# Designing a minibinder for a Pseudomonas cupin domain protein

The target is the (S)-ureidoglycine aminohydrolase cupin domain-containing protein from Pseudomonas.

Target sequence: MSLGIDSVIDFAASPAQPLVETIDHGDLLSPPYQARTWVHYQDPSGAFVAGVWEAGSCVEKFVAEHEEFCQILQGTVRLTDEQGEAKEFGPGSQFTIAAGFRGLWENLGTVRKAYVTWAAP

Starting binder: MSREEIESIIRELKEYGIKIEKFPETEEEKKQFELFLVYLSRSHSNEEIREAVRRQLREYYERLR

Co-folded model of the target and the binder:
Amino acid sequence: MSLGIDSVIDFAASPAQPLVETIDHGDLLSPPYQARTWVHYQDPSGAFVAGVWEAGSCVEKFVAEHEEFCQILQGTVRLTDEQGEAKEFGPGSQFTIAAGFRGLWENLGTVRKAYVTWAAP
Amino acid sequence: MSREEIESIIRELKEYGIKIEKFPETEEEKKQFELFLVYLSRSHSNEEIREAVRRQLREYYERLR
């Protein structure tokens, strides 16, 4: 039996509410910040997640444990590796982060992104 | 997920520096919170937080048996 049209999720029409965190963990290098996370779709295993994330200015140590696709909707993200090499991504840009990347994640102002993450169950 | 279970998870997250700003009250909010926890257990940038959430979820699922 195939899935029907209700399995096609329109994020703009989704009733999902964001989970709101104030973040001040030990890997944070900036003042505390607030993040809002929408999970619009998660497959039954939890391996595949898609949604939206919005967060204030921050700099934190970042270790990617999952494969991630990002599309920046607002603001600029800077990712810096352990050798100090960096890339910046502003509105409209798209990128992936491979599992195993280690470095810094920086929001230059408020950032909003659409995301897809995948991690083996 | 019971209110006591949610309180325990939120308390532990706070010990790691994560404050959940709104307690999930309705059944829909609790469902969304569980989805968020599964996401955090695999995808949060901080390893200690991932491990803490993973342990809490394991304990919760064991109680459902």
């Amino acid at each position: 039996m195939s899935l029907g049209i209700d399995s096609v999720i329109d994020f703009a029409a989704s009733p999902a509410q964001p989970l709101v965190e104030t973040i001040d963990h030990g890997d944070l290098l900036s003042p505390p910040y607030q993040a809002r996370t929408w999970v619009h779709y998660q497959d039954p295993s939890g391996a595949f997640v898609a949604g939206v994330w919005e967060a204030g200015s921050c700099v934190e140590k970042f270790v990617a444990e999952h494969e991630e696709f990002c599309q920046i909707l607002q603001g600029t993200v800077r990712l810096t590796d352990e050798q100090g090499e960096a890339k910046e991504f502003g509105p409209g840009s798209q990128f992936t982060i491979a599992a195993g990347f280690r470095g810094l994640w920086e929001n230059l102002g408020t950032v909003r992104k659409a995301y897809v993450t995948w991690a083996a169950p | 997920m019971s209110r006591e279970e949610i309180e325990s998870i939120i308390r532990e997250l706070k010990e790691y520096g994560i404050k959940i700003e709104k307690f999930p009250e309705t059944e829909e909010e609790k469902k969304q919170f569980e989805l968020f926890l599964v996401y955090l257990s695999r995808s949060h940038s901080n390893e200690e937080i991932r491990e803490a959430v993973r342990r809490q979820l394991r304990e919760y699922y064991e109680r459902l048996r």

Every structure and every effect on binding described here is computed, not measured.

## The binder's strand and flanking loops

Binder Glu21 pairs backbones with target Val20, packs against it and hydrogen-bonds to target Thr22, so what does p.Glu21Lys do? Predicted binding is far weaker, and the variant has no reliable placement on the target. Lysine reverses the charge and cannot accept a hydrogen bond, which may cost the link to Thr22.

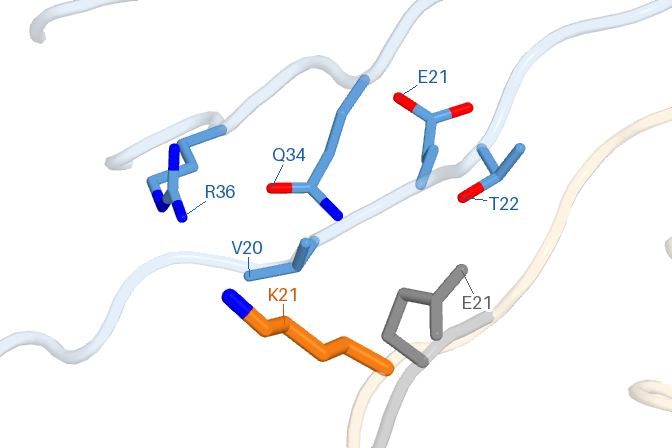
Binder p.Glu21Lys, overlaid on the earlier pose, near target Val20, Glu21 and Thr22, with the old side chain gray, the new one orange and target residues blue. Dashes in these pictures mark polar contacts in a single prediction; a bond that most other predictions lack is treated as absent in the text.

What follows from p.Gly17Leu, where the binder's backbone hydrogen-bonds to that of target Asp24? The variant underperforms in silico, and its binding geometry is uncertain. This loop may need a conformation that comes easily only to glycine.

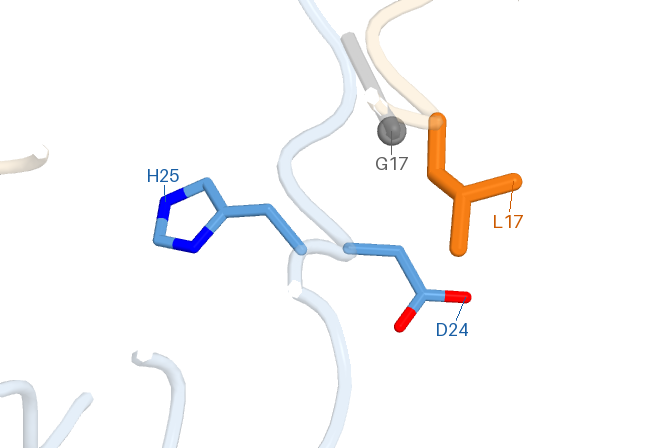
Binder p.Gly17Leu beside target Asp24 and His25.

How does p.Glu21Phe fare with p.Arg42Asp, given that binder Glu21 meets target Val20 and Thr22, while binder Arg42 packs on target Gly46 and hydrogen-bonds to its backbone? The calculation strongly disfavors the pair and finds no convincing complex. Phenylalanine has no polar group, and aspartate lacks arginine's reach and donors, so either could be responsible.

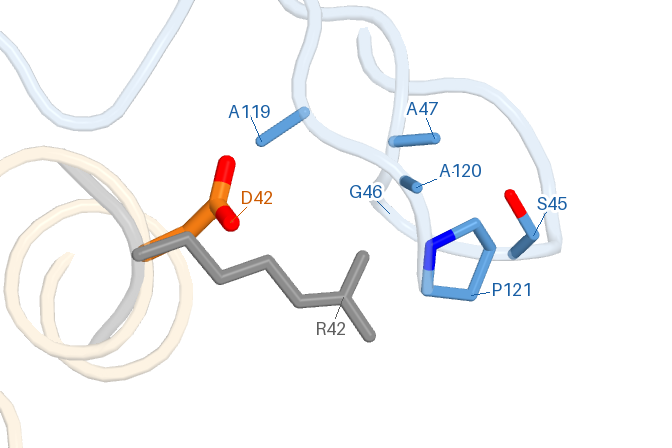
Binder p.Arg42Asp, overlaid on the earlier pose, near target Ser45, Gly46 and Ala119.

## The face of helix 2

Binder Leu35 touches target Gln42, binder Tyr39 packs on target Thr37, Val49 and Tyr115, and binder Ser43 hydrogen-bonds to target His66. What comes of combining p.Leu35Ile, p.Tyr39His and p.Ser43Asp? This variant scores far below the working design, still the starting sequence, and cannot be placed with confidence. A smaller ring and a new charge may suit this partly hydrophobic patch poorly, though no substitution is isolated.

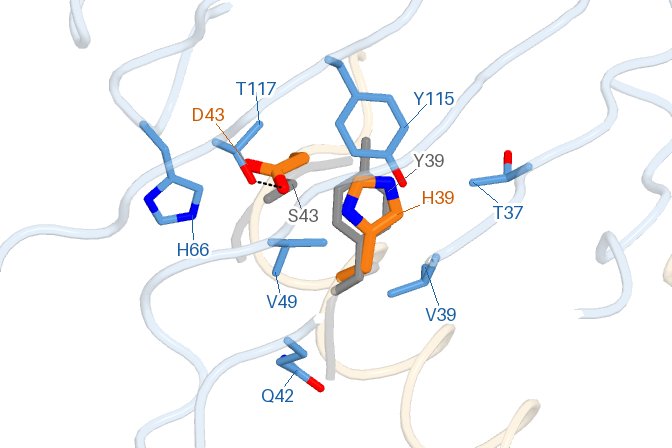
Binder p.Tyr39His and p.Ser43Asp among target Thr37, Val49, His66 and Tyr115.

What about p.Ser43Val alone, at the binder's hydrogen bond to target His66? The variant outperforms in silico by a wide margin and becomes the working design. Valine packs against target His66 and Thr117, suggesting that compact nonpolar bulk is worth more here than serine's hydrogen bond.

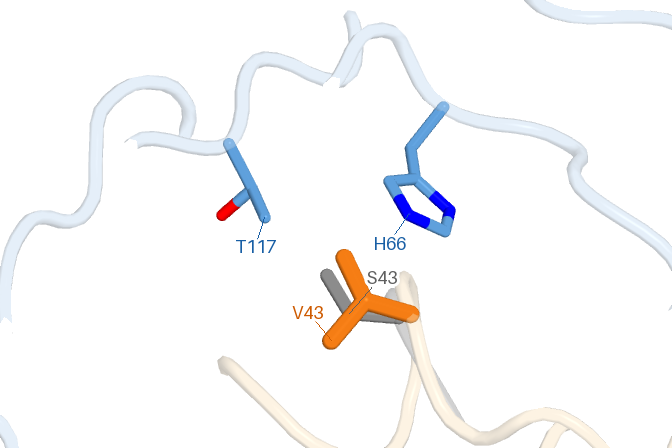
Binder p.Ser43Val with target His66 and Thr117.

Binder Leu40 only grazes target Glu21, so how does p.Leu40Thr compare? Predicted binding is about the same, and leucine stays. Threonine makes no lasting target contact, as fits a peripheral position. Elsewhere, binder Tyr39 gains packing on target Thr117, and binder Arg54 loses a salt bridge to target Glu65.

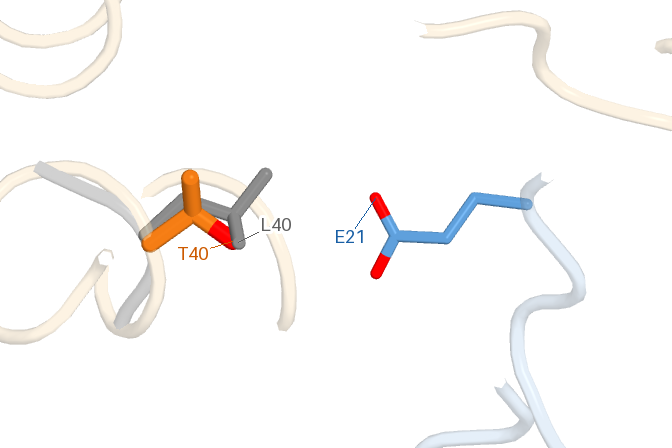
Binder p.Leu40Thr near target Glu21.

What is the effect of p.Gln32Arg with p.Arg42Gln? Binder Gln32 brushes target Ala16, Gln17 and Val39, while binder Arg42 hydrogen-bonds to the backbone of target Ser45 and Gly46 and packs on Gly46, Ala119 and Pro121. The variant is expected to be a much weaker binder, with no dependable pose. Losing the well-connected arginine is the likelier cause, although the new charge at position 32 may contribute.

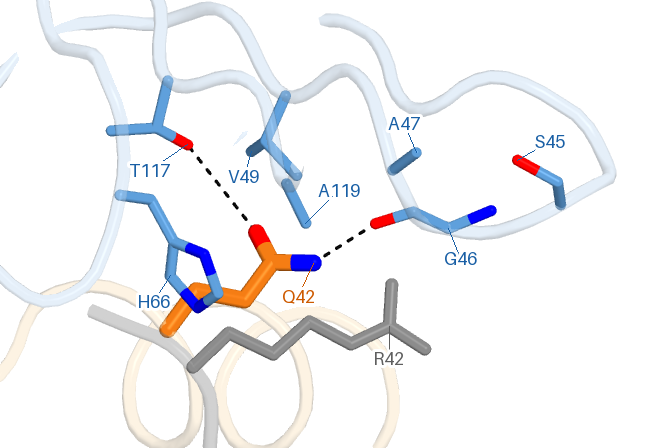
Binder p.Arg42Gln near target Ser45, Gly46 and Ala119.

Binder Ser45 hydrogen-bonds to target Glu60 and packs on Phe62. What if p.Ser45Gln accompanies p.Arg42His, at the binder's contact with the target's Gly46 loop? The pair scores far below the working design, and its position on the target is unresolved. Histidine may be too short to replace arginine, and glutamine too long to replace serine.

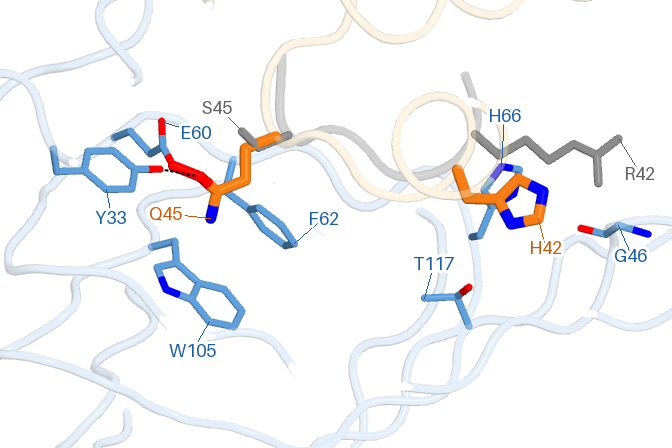
Binder p.Arg42His and p.Ser45Gln with target Gly46, Glu60, Phe62 and His66.

Binder Phe36 rests on target Leu19 and Thr37, so what does the added hydroxyl of p.Phe36Tyr do? The calculation rates the two about equally, and phenylalanine is kept. Tyrosine preserves that packing and also contacts target Glu21, with a hydrogen bond. Losses elsewhere, including binder Val43's packing on target Thr117, may offset the gain.

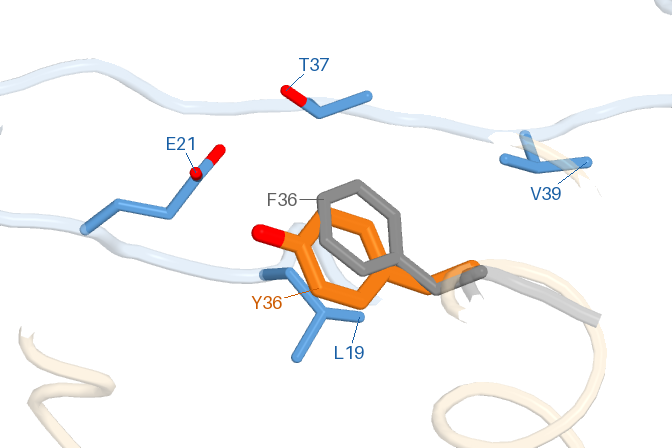
Binder p.Phe36Tyr with target Leu19, Glu21 and Thr37.

## Around the paired strands

How do p.Ile18Val and p.Lys30Arg perform, when binder Ile18 packs on target Glu21 and Ile23, and binder Lys30 has no regular target partner? The variant outperforms in silico and is the new working design. Valine touches the same residues and arginine remains out of contact, so the contacts do not explain the gain.

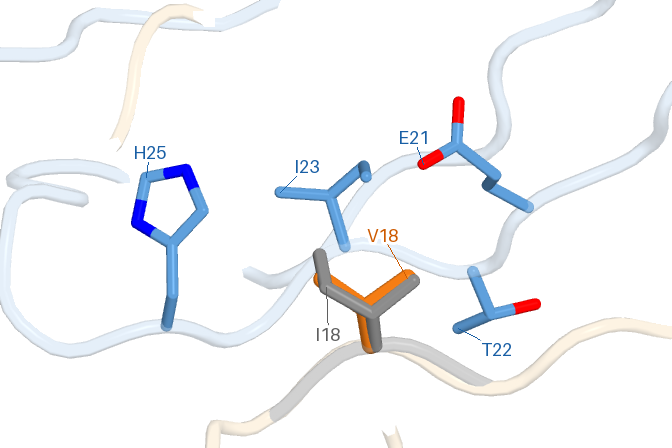
Binder p.Ile18Val opposite target Glu21, Thr22 and Ile23.

Binder Ile9 and Lys22 make no sustained target contact, and binder His44 hydrogen-bonds to target Glu21. What happens with p.Ile9Val, p.Lys22Asn and p.His44Ser? Predicted binding is stronger, and all three enter the working design. Val9 and Ser44 have no steady target partner, but Asn22 hydrogen-bonds to the backbone of target Pro18 and Val20 and packs on Val20. Its short amide plausibly secures the end of the strand pairing, though the credit cannot be divided.

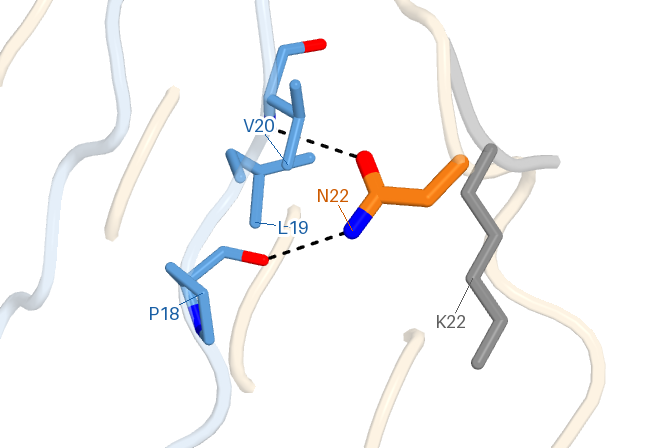
Binder p.Lys22Asn beside target Pro18, Leu19 and Val20.

What results from p.Glu21Ile with p.Arg50Glu, where binder Glu21 engages target Val20 and Thr22, and binder Arg50 forms a salt bridge with target Glu65? The variant is heavily disfavored by the calculation. Isoleucine keeps the backbone pairing but loses the hydrogen bond to Thr22, while Glu50 puts negative charge beside Glu65. Both probably hurt.

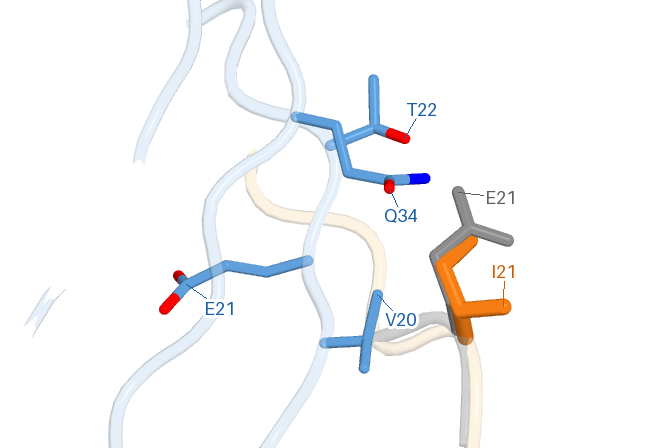
Binder p.Glu21Ile with target Val20, Glu21 and Thr22.

Binder Lys19 pairs backbones with target Thr22, binder Glu21 hydrogen-bonds to that same threonine, and binder Gln32 packs on target Ala16. How does the combination of p.Lys19Glu, p.Glu21Lys and p.Gln32Lys rank? It scores far below the working design. The backbone pairing and Ala16 contact survive, but position 21 loses its bond to Thr22. Since p.Glu21Lys was strongly disfavored alone, it may account for much of the drop.

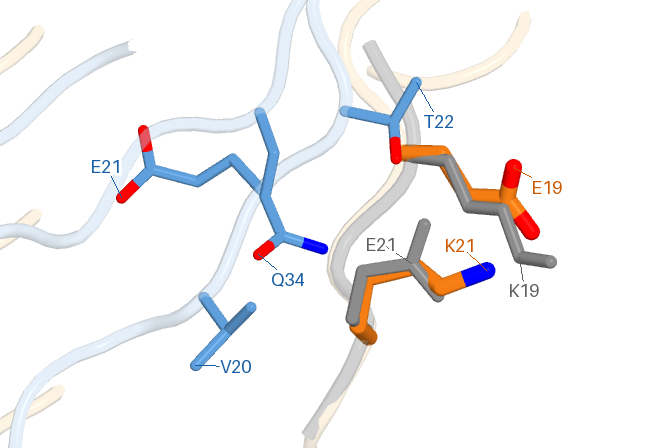
Binder p.Glu21Lys and p.Lys19Glu opposite target Val20, Glu21 and Thr22.

## The helices and the loop before helix 3

Binder Phe33 packs on target Leu19, and binder Leu40 skims target Glu21. What do p.Phe33Gln and p.Leu40Ile do together? Predicted binding is much weaker. Glutamine still reaches Leu19, while isoleucine has no consistent target contact. Position 40 tolerated threonine, so the likelier problem is a polar amide replacing an aromatic ring against leucine.

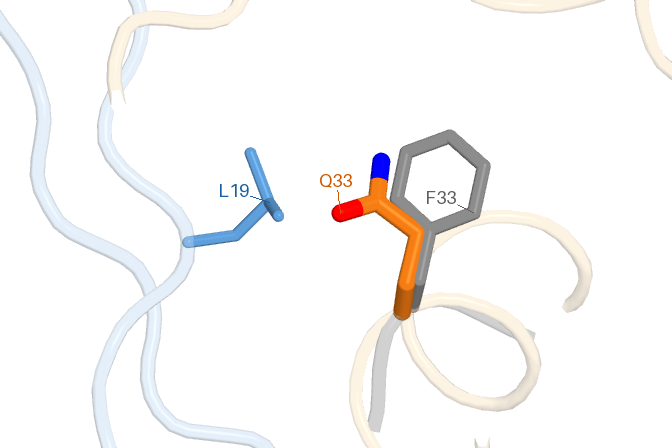
Binder p.Phe33Gln against target Leu19.

What about p.Tyr16Leu, p.Leu35Glu and p.Val38Ile? Binder Tyr16 lightly touches target His25 and Gly26, binder Leu35 and Val38 pack on target Gln42, and Leu35 also meets target Val39 and makes a backbone hydrogen bond with Gln42. The variant scores about level with the working design and is not adopted. The Val39 contact goes, but the others persist, suggesting some latitude at these positions. Binder Ser45 also loses its hydrogen bond to target Glu60.

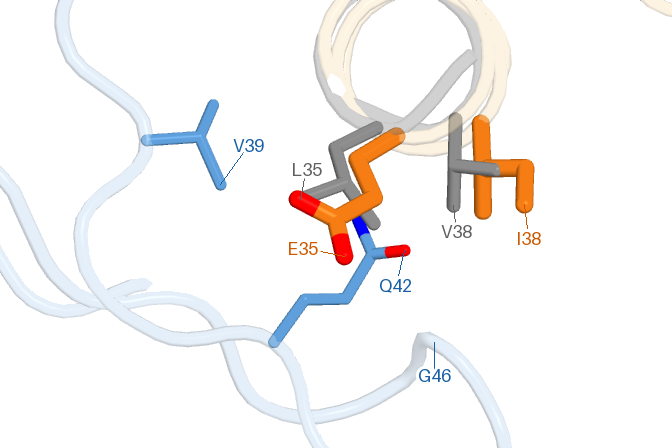
Binder p.Leu35Glu and p.Val38Ile near target Val39 and Gln42.

With binder Gln32 packed on target Ala16 and binder Ile49 on target His25, how do p.Gln32Thr and p.Ile49Lys fare? The variant underperforms in silico. Threonine only brushes target Gln17, and lysine trades the His25 contact for a salt bridge with target Glu21. That bridge apparently does not repay the lost packing.

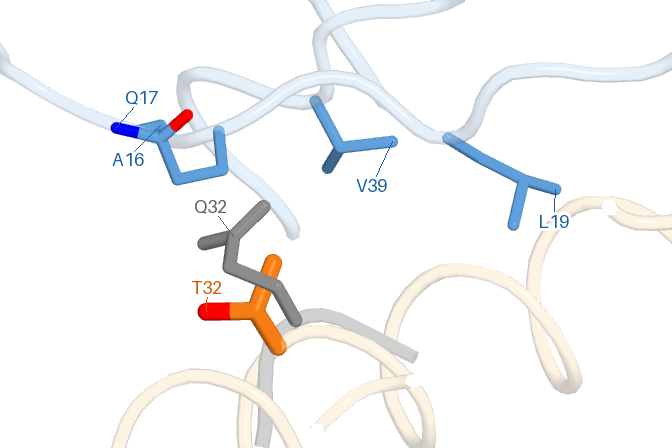
Binder p.Gln32Thr near target Ala16, Gln17 and Val39.

Binder Asn22 hydrogen-bonds to the backbone of target Pro18 and Val20, and binder Val43 packs on target His66 and Thr117. What follows from p.Asn22Ile with p.Val43His? The variant is expected to be a far weaker binder. Isoleucine loses those bonds and hardly touches Val20. Histidine adds packing on target Val49 and hydrogen bonds to Gly46 and Thr117, but binder Arg42 loses its own bond to Gly46. The lost amide, crowding by the ring, or both could be to blame.

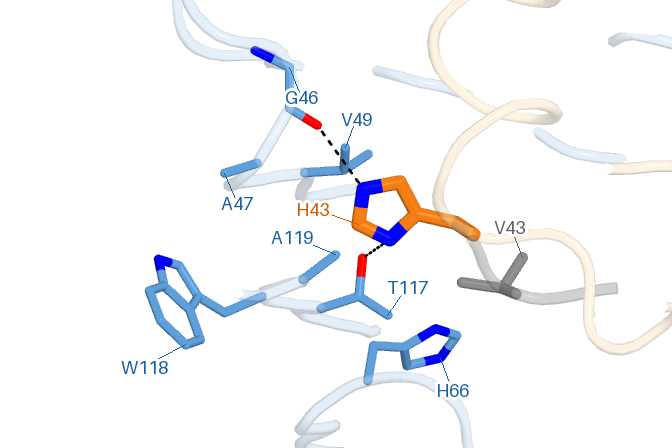
Binder p.Val43His among target Gly46, Val49, His66 and Thr117.

Binder Ser45 hydrogen-bonds to target Glu60 and packs on Glu60 and Phe62, so what does p.Ser45Ile do? The calculation strongly disfavors it. Isoleucine keeps the packing and adds target His25, but its side chain cannot hydrogen-bond. Another variant lost that bond without penalty, so bulk next to Glu60 probably matters too, which also fits the glutamine variant.

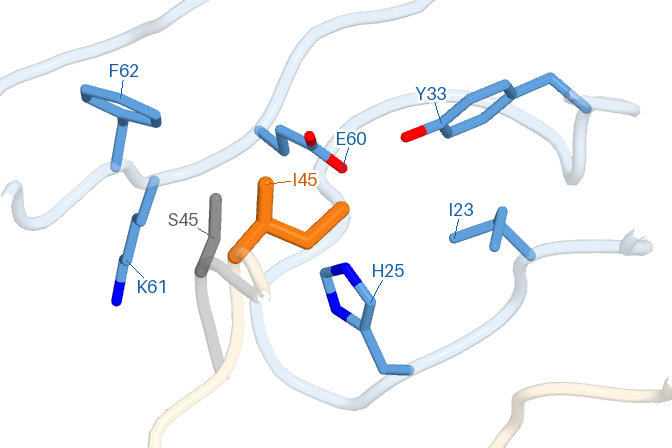
Binder p.Ser45Ile with target His25, Glu60 and Phe62.

## What the target wants from a binder

The best design carries p.Ile9Val, p.Ile18Val, p.Lys22Asn, p.Lys30Arg, p.Ser43Val and p.His44Ser. It scores far above the starting binder, and its interface is predicted with confidence.

Final binder: MSREEIESVIRELKEYGVKIENFPETEEERKQFELFLVYLSRVSSNEEIREAVRRQLREYYERLR

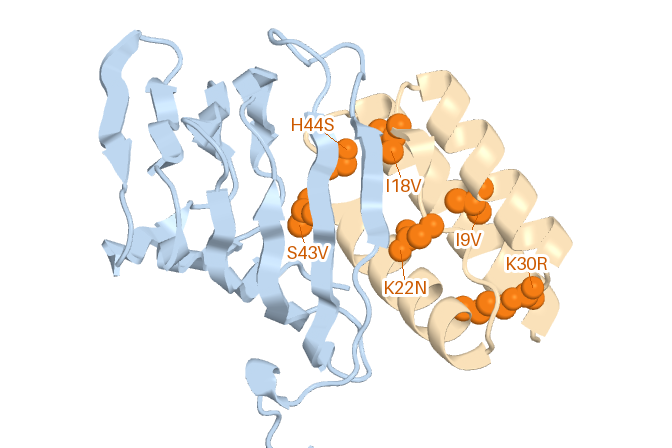
The final complex, with the target pale blue, the binder pale orange and side chains that differ from the start as orange spheres.

The predictions favor a binder strand paired with the target backbone from Val20 to His25. They prefer glycine at binder position 17, glutamate at 21 to hydrogen-bond with target Thr22, and probably asparagine at 22.

Along helix 2, they favor aromatic rings at binder positions 33, 36 and 39, covering target Leu19, Thr37, Val49 and Tyr115. Compact, nonpolar Val43 against target His66 and Thr117 is the clearest single gain. Arginine appears preferred at 42, reaching the target's Gly46 loop, although it was never replaced alone. Further along, the predictions favor small, polar Ser45 beside target Glu60, nonpolar Ile49 on target His25, and positive Arg50 facing target Glu65. Binder positions 16, 35, 38 and 40 seem more forgiving.

The calculations argue against replacing binder Gly17 or Glu21, enlarging Ser45 and, less directly, shortening Arg42, making position 33 polar or placing an acid beside target Glu65. An extra contact is no guarantee of stronger predicted binding when it displaces an existing one.